The target is a CHAP domain-containing protein from Staphylococcus.

Target sequence: MKYNTYAKGQCTYYVFDRVKEDHHLISNQWGDAKYWANKAKKQGYTVNENPTKGSILHYPKGKHGHVAYVEQVNNDGSLIVSDMNFRKPYEITTRFVDVYQVDQFNYIHPKSNTDMT

Starting antibody Fv, with heavy chain (HC) and light chain (LC) each numbered sequentially: VH: EVQLQESGPSLVKPSQTLSLTCSVTGDSIKKYYWSWIRKFPGNKLEYMGYIKRKGGTYYHPSLKSRISITRDTSKNQYYLQLNSVTTEDTATYYCARNSGGYWGQGTSVTVSS VL: DIVLTQSPATLSVTPGDSVSLSCRASQSITNSLHWYQQKSHESPRLLIKYTQFLESGIPSRFSGSGSGTDFTLSINSVETEDFGMYFCQQSYNDPYTFGGGTKLEIK

Here is the predicted structure of the unmutated complex.
Amino acid sequence: MKYNTYAKGQCTYYVFDRVKEDHHLISNQWGDAKYWANKAKKQGYTVNENPTKGSILHYPKGKHGHVAYVEQVNNDGSLIVSDMNFRKPYEITTRFVDVYQVDQFNYIHPKSNTDMT
Amino acid sequence: EVQLQESGPSLVKPSQTLSLTCSVTGDSIKKYYWSWIRKFPGNKLEYMGYIKRKGGTYYHPSLKSRISITRDTSKNQYYLQLNSVTTEDTATYYCARNSGGYWGQGTSVTVSS
Amino acid sequence: DIVLTQSPATLSVTPGDSVSLSCRASQSITNSLHWYQQKSHESPRLLIKYTQFLESGIPSRFSGSGSGTDFTLSINSVETEDFGMYFCQQSYNDPYTFGGGTKLEIK
């Protein structure tokens, strides 16, 4: 099943679609963002502290957690990410993540879409 | 608040070594890359080099044979050493966090006999 | 070295005008372009990083746009505190380089 089952307006919905646009896949059944890293690990996805373009920045704290798509890794190790519902539902933002903050997150690495067919 | 302050001589004779210190307060120098930048008469800016979080360095190729950037993490300071100076090294020298958000006030250095 | 060409060299405006400052790179630098303000007798102040990201504490009347080789700093409704020099700087390739600057002055 490759369709998006995450709640519209939420970061999970946005990241699922963004990963799909990049020809990669993640599960449509990981639930709230806070659970994504553990669910991904149990399903054989690589989860580590090393961001790459196309990986998912994972923040597990708060009521639901948060996820963002890593758009760019800069020379000094800082990031540019995109997400939804960082400020309010349905709003897409592009944000700068300082190199100091990068080490405070884990990163989920999607699998190739061809591996999921 | 992060603050940077340059210190060192305002006058250096040709062929001598220019040595400057940047004292950093409000954050640990181990967290970021730290730069030396100079502004020549006529408002031309040159990015001289930087020291990385793990202590490695990058130097502008035109300066590579005579520049050294080092640090002392226990004093939260980093340093510029520029050997064999000439009058063409006369400039205002700035220390800055490499991301560009914090700069020292600048120190004017004249190279003259 | 990547050359950054800023234009115009001087821009004279009245407070309240909206202005755009140009920076052109000699080769593509993707979005690795940063904007600084420098007032007389002060150190440079970072305004915009990576083309569009406003530095903390910088008023929202400043914005940046562009990509590749052509970049713009925009100031919506110039205030008297905005007069001074503006420099672009690239961090795409070593050595990092600065543009020659644009002077924003009161008409």
């Amino acid at each position: 099943m490759k369709y998006n089952t995450y709640a519209k307006g939420q970061c999970t919905y946005y990241v699922f679609d963004r990963v799909k646009e990049d020809h990669h896949l993640i599960s449509n059944q990981w639930g709230d963002a806070k659970y994504w890293a553990n669910k991904a690990k149990k399903q054989g996805y690589t989860v580590n502290e090393n961001p790459t373009k196309g990986s998912i920045l994972h923040y597990p704290k708060g009521k639901h957690g948060h996820v963002a798509y890593v758009e760019q890794v800069n020379n000094d190790g800082s990031l540019i990410v995109s997400d939804m519902n960082f400020r309010k539902p349905y709003e897409i933002t592009t944000r700068f993540v300082d190199v100091y903050q990068v080490d405070q997150f884990n990163y989920i690495h999607p699998k190739s879409n061809t591996d999921m067919t | 608040e992060v603050q940077l302050q340059e210190s060192g001589p305002s006058l250096v004779k040709p062929s001598q070594t220019l040595s400057l210190t940047c004292s950093v307060t409000g954050d640990s120098i181990k967290k970021y890359y730290w730069s030396w930048i100079r502004k020549f008469p006529g408002n031309k800016l040159e990015y001289m080099g930087y020291i990385k979080r793990k202590g490695g360095t990058y130097y502008h190729p035109s300066l590579k044979s005579r520049i050294s950037i080092t640090r002392d993490t226990s004093k939260n300071q980093y340093y510029l050493q520029l050997n064999s100076v000439t009058t063409e090294d006369t400039a205002t020298y700035y220390c800055a966090r490499n991301s560009g958000g914090y700069w020292g006030q600048g120190t004017s250095v004249t190279v003259s006999s | 070295d990547i050359v950054l060409t800023q234009s115009p060299a001087t821009l004279s405006v009245t407070p309240g005008d909206s202005v755009s400052l140009s920076c052109r790179a000699s080769q593509s630098i993707t979005n690795s372009l940063h904007w600084y303000q420098q007032k007389s007798h002060e150190s440079p102040r970072l305004l915009i990083k990576y083309t569009q990201f406003l530095e903390s504490g910088i008023p929202s009347r400043f914005s940046g746009s562009g990509s590749g080789t052509d970049f713009t700093l925009s100031i919506n409704s110039v205030e008297t505190e905005d007069f001074g020099m503006y420099f672009c700087q690239q961090s795409y390739n070593d050595p990092y380089t600065f543009g020659g600057g644009t002077k924003l002055e009161i008409k």

Everything here is computational, with both structures and outcomes coming from prediction rather than an assay.

With LC F53S introduced in the first trial, predicted affinity falls sharply. LC Phe53, in CDR-L2, lies against target Ile80, Thr94, Arg95 and Phe96, all on strands, and with serine the complex cannot be modelled with confidence. A small hydroxyl side chain probably leaves bare the surface that the ring covers. The starting sequence remains the working design.

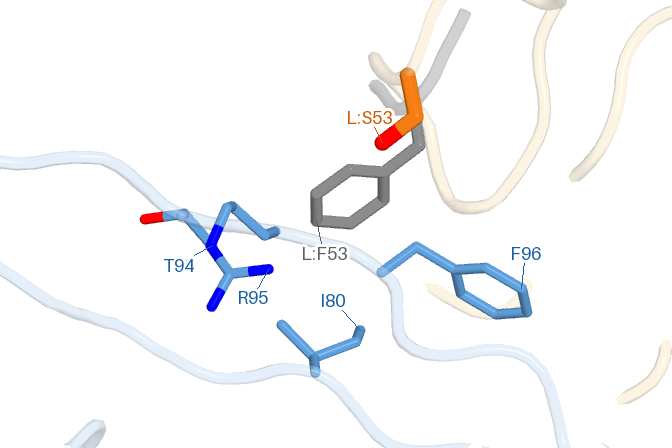
LC F53S overlaid on the earlier pose by target Ile80, Thr94, Arg95 and Phe96, with the old side chain gray, the new one orange and target residues blue. In every panel, a dashed line is a polar contact in that particular model; the text follows the consensus of the predictions, so the two can differ.

LC Y50N is predicted to bind far more loosely than the working design. LC Tyr50, also in CDR-L2, rests on target Asn74, Ile80 and Phe96, and the variant has no reliable pose. Asparagine can make hydrogen bonds, but likely lacks the reach and flat face to cover the two hydrophobic residues. The tyrosine stays.

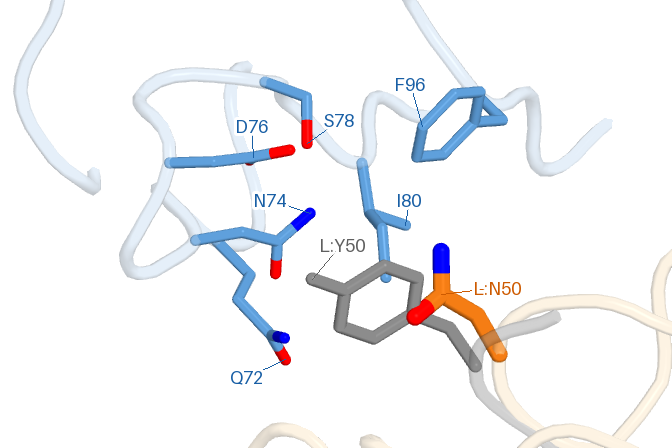
LC Y50N overlaid on the earlier pose, with target Gln72, Asn74, Asp76, Ser78, Ile80 and Phe96.

With HC R97L, computed binding comes out about equal to that of the working design. HC Arg97 in CDR-H3 only grazes target Asp98, and leucine makes no lasting contact. The opposite charges seem to contribute little in this pose, and the replacement is not kept.

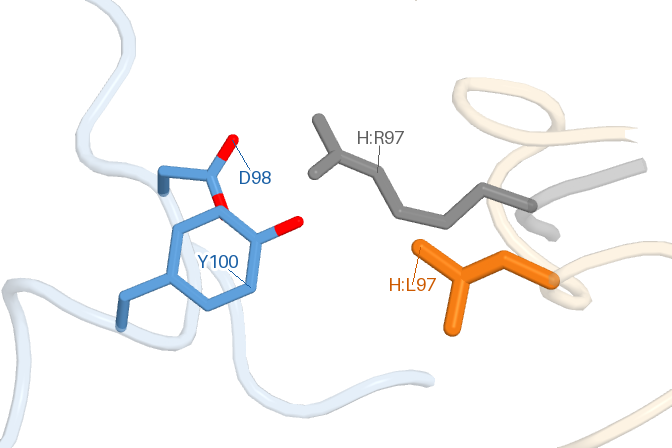
HC R97L with target Asp98 and Tyr100.

For HC Y32F, the prediction is a tie with the working design. In CDR-H1, either ring sits against Val99 and Tyr100 in a target helix, which suggests the hydroxyl is dispensable. HC Tyr32 stays in place.

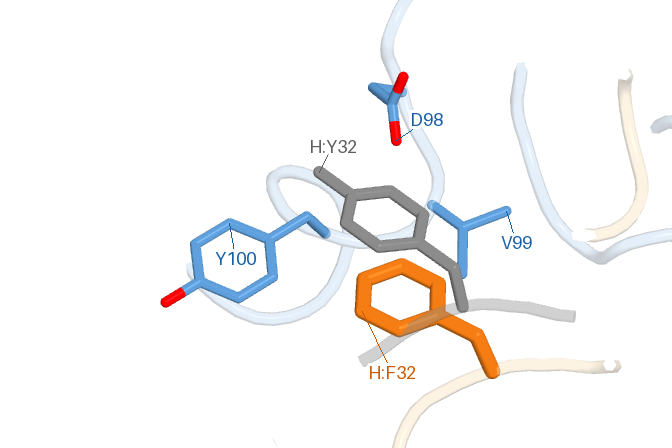
HC Y32F with target Asp98, Val99 and Tyr100.

Once LC K49L is introduced, modelled affinity holds steady. This framework lysine leans on target Phe96, and so does leucine. The contact presumably relies on the hydrocarbon part of the side chain, with little need for the charge. The working design keeps lysine.

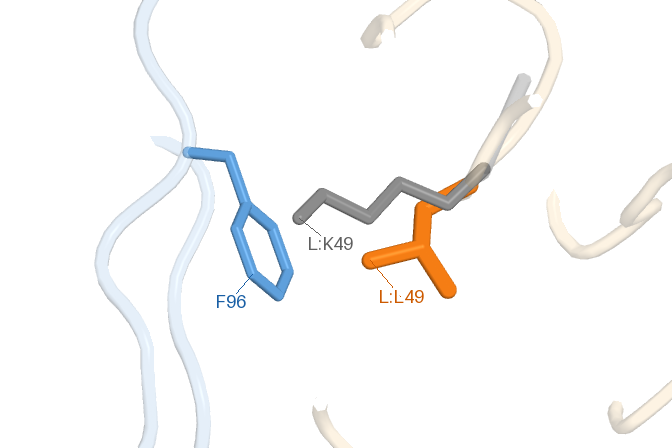
LC K49L with target Phe96.

LC S91R is expected to be a much looser binder than the working design. LC Ser91 in CDR-L3 hydrogen-bonds through its backbone to target Asn75, while the arginine variant gives no trustworthy complex. Arginine has the same backbone atoms, so its bulk or charge may be disturbing the loop or its approach to the target. Serine is retained.

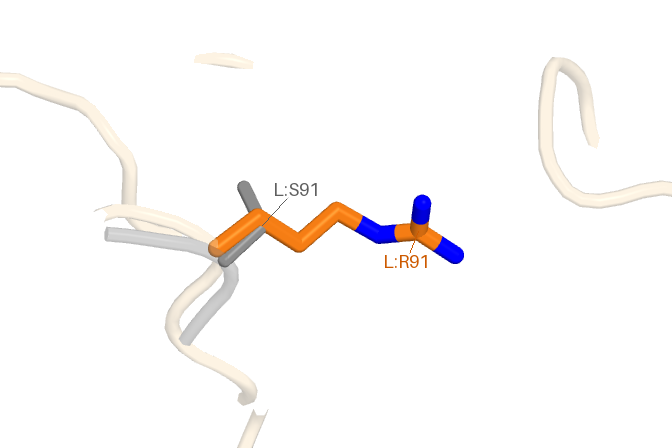
LC S91R, with no target residue near enough to draw.

With LC F53W, predicted binding comes out far weaker than for the working design. The phenylalanine's fit against target Ile80, Thr94, Arg95 and Phe96 gives way to an uncertain pose, so aromatic character alone is evidently insufficient. Since serine also fares badly, shape probably matters, and the indole may be too large. The replacement is dropped.

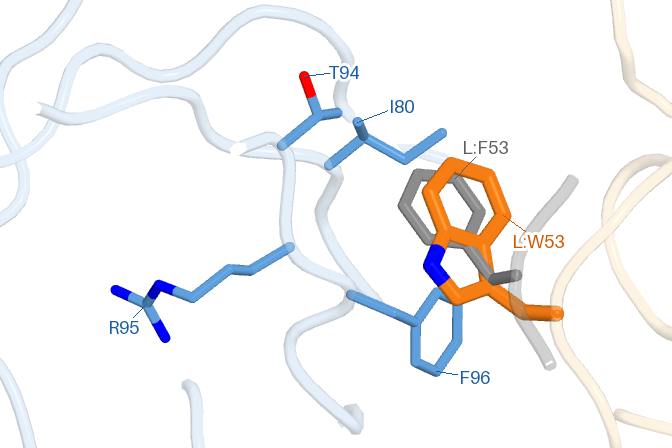
LC F53W with target Ile80, Thr94, Arg95 and Phe96.

Compared with the working design, HC R53I is computed to be equivalent. HC Arg53 in CDR-H2 brushes target Asp76 and Val99, and isoleucine brushes only Val99. Such marginal contacts apparently carry little weight at this stage, and arginine remains.

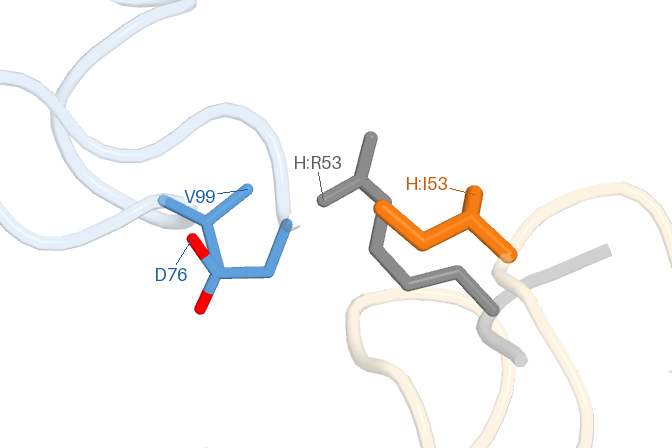
HC R53I with target Asp76 and Val99.

When LC Y96K goes in, predicted affinity falls. LC Tyr96 in CDR-L3 has only a glancing contact with target Asn75, yet the lysine variant cannot be placed reliably. That contact does not explain the loss. This position commonly lies where the two antibody chains meet, so the ring may support the binding site itself, and it is kept.

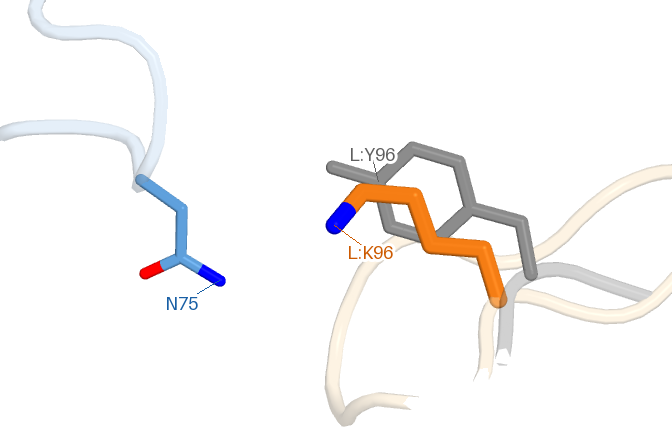
LC Y96K with target Asn75.

LC Y92A is probably indistinguishable from the working design in predicted binding. LC Tyr92 also just skims target Asn75, and alanine has no persistent contact. This ring appears expendable, so two tyrosines with similarly faint contacts can differ in importance. The working design is unchanged.

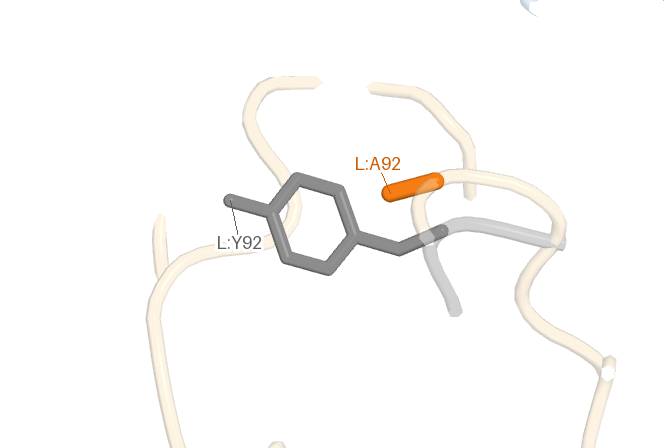
LC Y92A, with no target residue near enough to draw.

With LC F53Q, modelled binding comes out much weaker than for the working design. Once again the packing on target Ile80, Thr94, Arg95 and Phe96 is replaced by a doubtful pose. Glutamine is closer to phenylalanine in length, but polar and flexible. Together, the three replacements suggest that this patch needs a hydrophobic ring of the right size, so LC Phe53 stays.

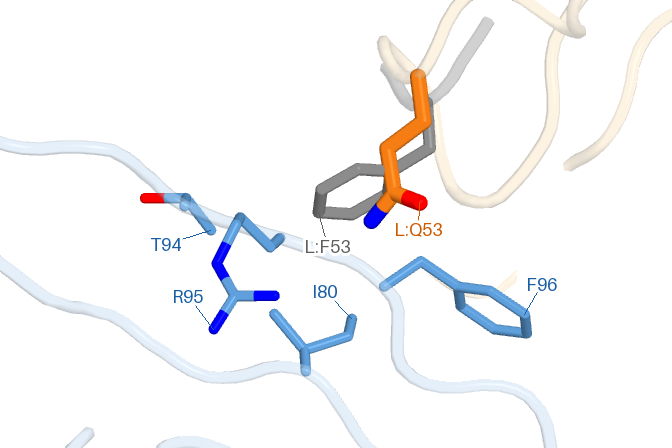
LC F53Q overlaid on the earlier pose, with target Ile80, Thr94, Arg95 and Phe96.

For HC Y32T, the prediction is better binding than the working design. The tyrosine presses on target Val99 and Tyr100, whereas threonine only lightly touches them and Asp76. Elsewhere, HC Asp27 gains a hydrogen bond and packing with target Tyr100, and HC Arg97 now lies against that ring too. Given that phenylalanine made no difference, a plausible reading is that removing the bulky ring lets the target helix settle against other binder residues. This variant becomes the working design.

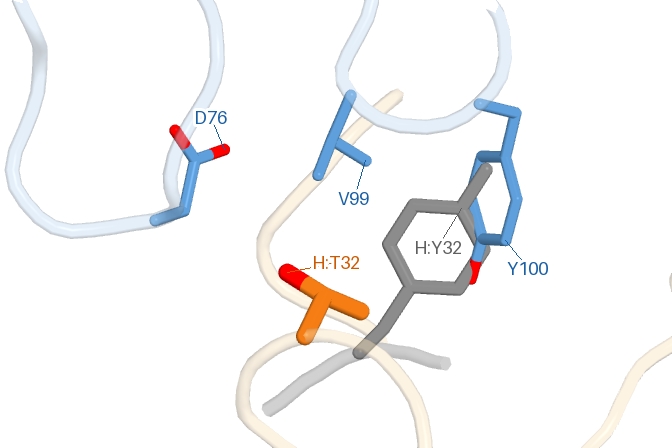
HC Y32T, with the old binder overlaid on the new pose beside target Asp76, Val99 and Tyr100.

With HC D27W added, predicted affinity rises. The CDR-H1 aspartate both hydrogen-bonds to and packs against target Tyr100, while tryptophan keeps only the packing, presumably over a broader face. HC Thr32 gains a hydrogen bond to the backbone of target Asp76 and firmer contact with Val99, and HC Arg97 forms a salt bridge with target Asp98. Two other hydrogen bonds disappear, from HC Ser99 to target Asp98 and from the LC Ser91 backbone to target Asn75. The gain may therefore reflect the wider rearrangement as well as the indole. HC Trp27 joins HC Thr32 in the working design.

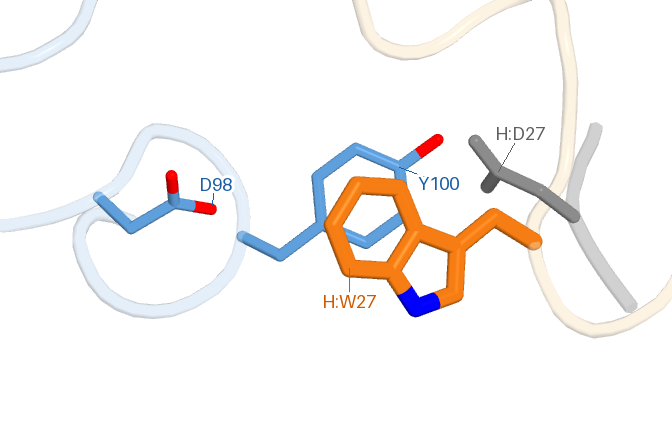
HC D27W with target Asp98 and Tyr100.

LC Y50Q and LC Q52E together are predicted to bind far more loosely than the working design. Beforehand, LC Tyr50 covers target Asn74, Ile80 and Phe96, and LC Gln52 just reaches target Thr94; afterwards there is no dependable pose. Losing the ring is a likely cause, given the asparagine result, but this trial cannot separate that from the added negative charge. Neither replacement is carried forward.

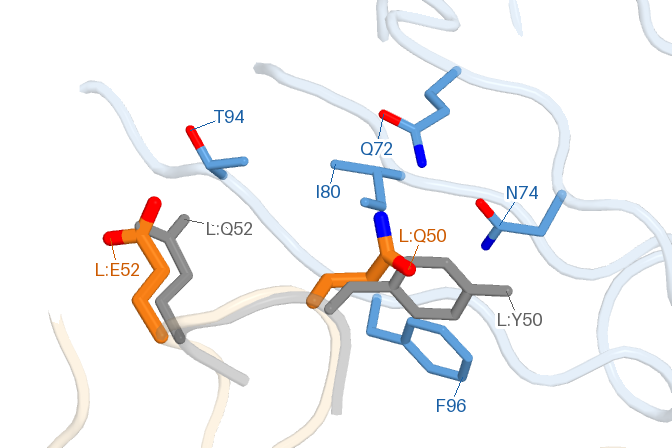
LC Y50Q and LC Q52E overlaid on the earlier pose, with target Gln72, Asn74, Ile80, Thr94 and Phe96.

With HC Y33N and LC S32H, computed binding comes out stronger than for the working design. By this point HC Tyr33 packs on target Asn75 and hydrogen-bonds to its backbone, while asparagine only grazes Asn75 and Asp76. In CDR-L1, serine has no steady contact, and histidine lightly meets target Gln72 and Asn74. LC Tyr96 also gains a hydrogen bond to target Asn75. The smaller HC side chain may let that loop settle toward the LC while histidine adds polar surface, but neither can be credited alone. Both are kept.

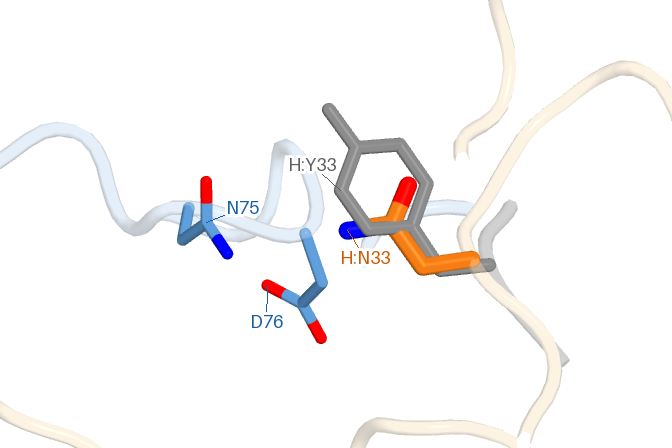
HC Y33N with target Asn75 and Asp76.

The best design overall thus carries HC D27W, Y32T and Y33N plus LC S32H. It has a confidently modelled interface and is predicted to bind far better than the start.

Final sequences: VH: EVQLQESGPSLVKPSQTLSLTCSVTGWSIKKTNWSWIRKFPGNKLEYMGYIKRKGGTYYHPSLKSRISITRDTSKNQYYLQLNSVTTEDTATYYCARNSGGYWGQGTSVTVSS VL: DIVLTQSPATLSVTPGDSVSLSCRASQSITNHLHWYQQKSHESPRLLIKYTQFLESGIPSRFSGSGSGTDFTLSINSVETEDFGMYFCQQSYNDPYTFGGGTKLEIK

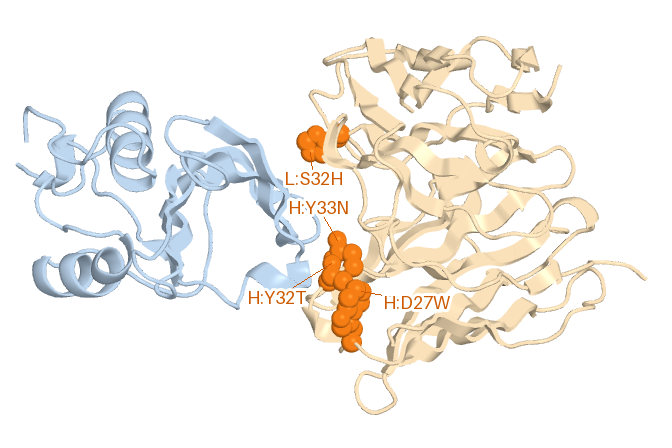
The final complex, with the target pale blue, the binder pale orange and side chains that differ from the start as orange spheres.

On the target's strands, the predictions favor well-fitted rings over Ile80 and Phe96: tyrosine at LC 50 and phenylalanine at LC 53. Polar replacements at either position, and tryptophan at LC 53, are the ones to avoid. Beside them, LC 49 accepts lysine or leucine, and LC Asn31 hydrogen-bonds to target Gln72.

At the target helix, the predictions favor tryptophan at HC 27 against Tyr100 and a compact threonine, in place of a ring, at HC 32. In the final model, the HC Ser28 backbone hydrogen-bonds to target Tyr100, HC Lys31 and Arg97 form salt bridges with target Asp103 and Asp98, and HC Arg53 bonds to the target Asp76 backbone. Both arginines were replaceable before those contacts formed, so their value in the final pose is untested.

Around the target's Asn75 loop, the predictions favor uncharged polar partners: tyrosine at LC 96, serine at LC 91, and HC Asn33 with LC His32, supported only as a pair. LC 92 can do without its ring, but arginine at LC 91 and lysine at LC 96 are best avoided.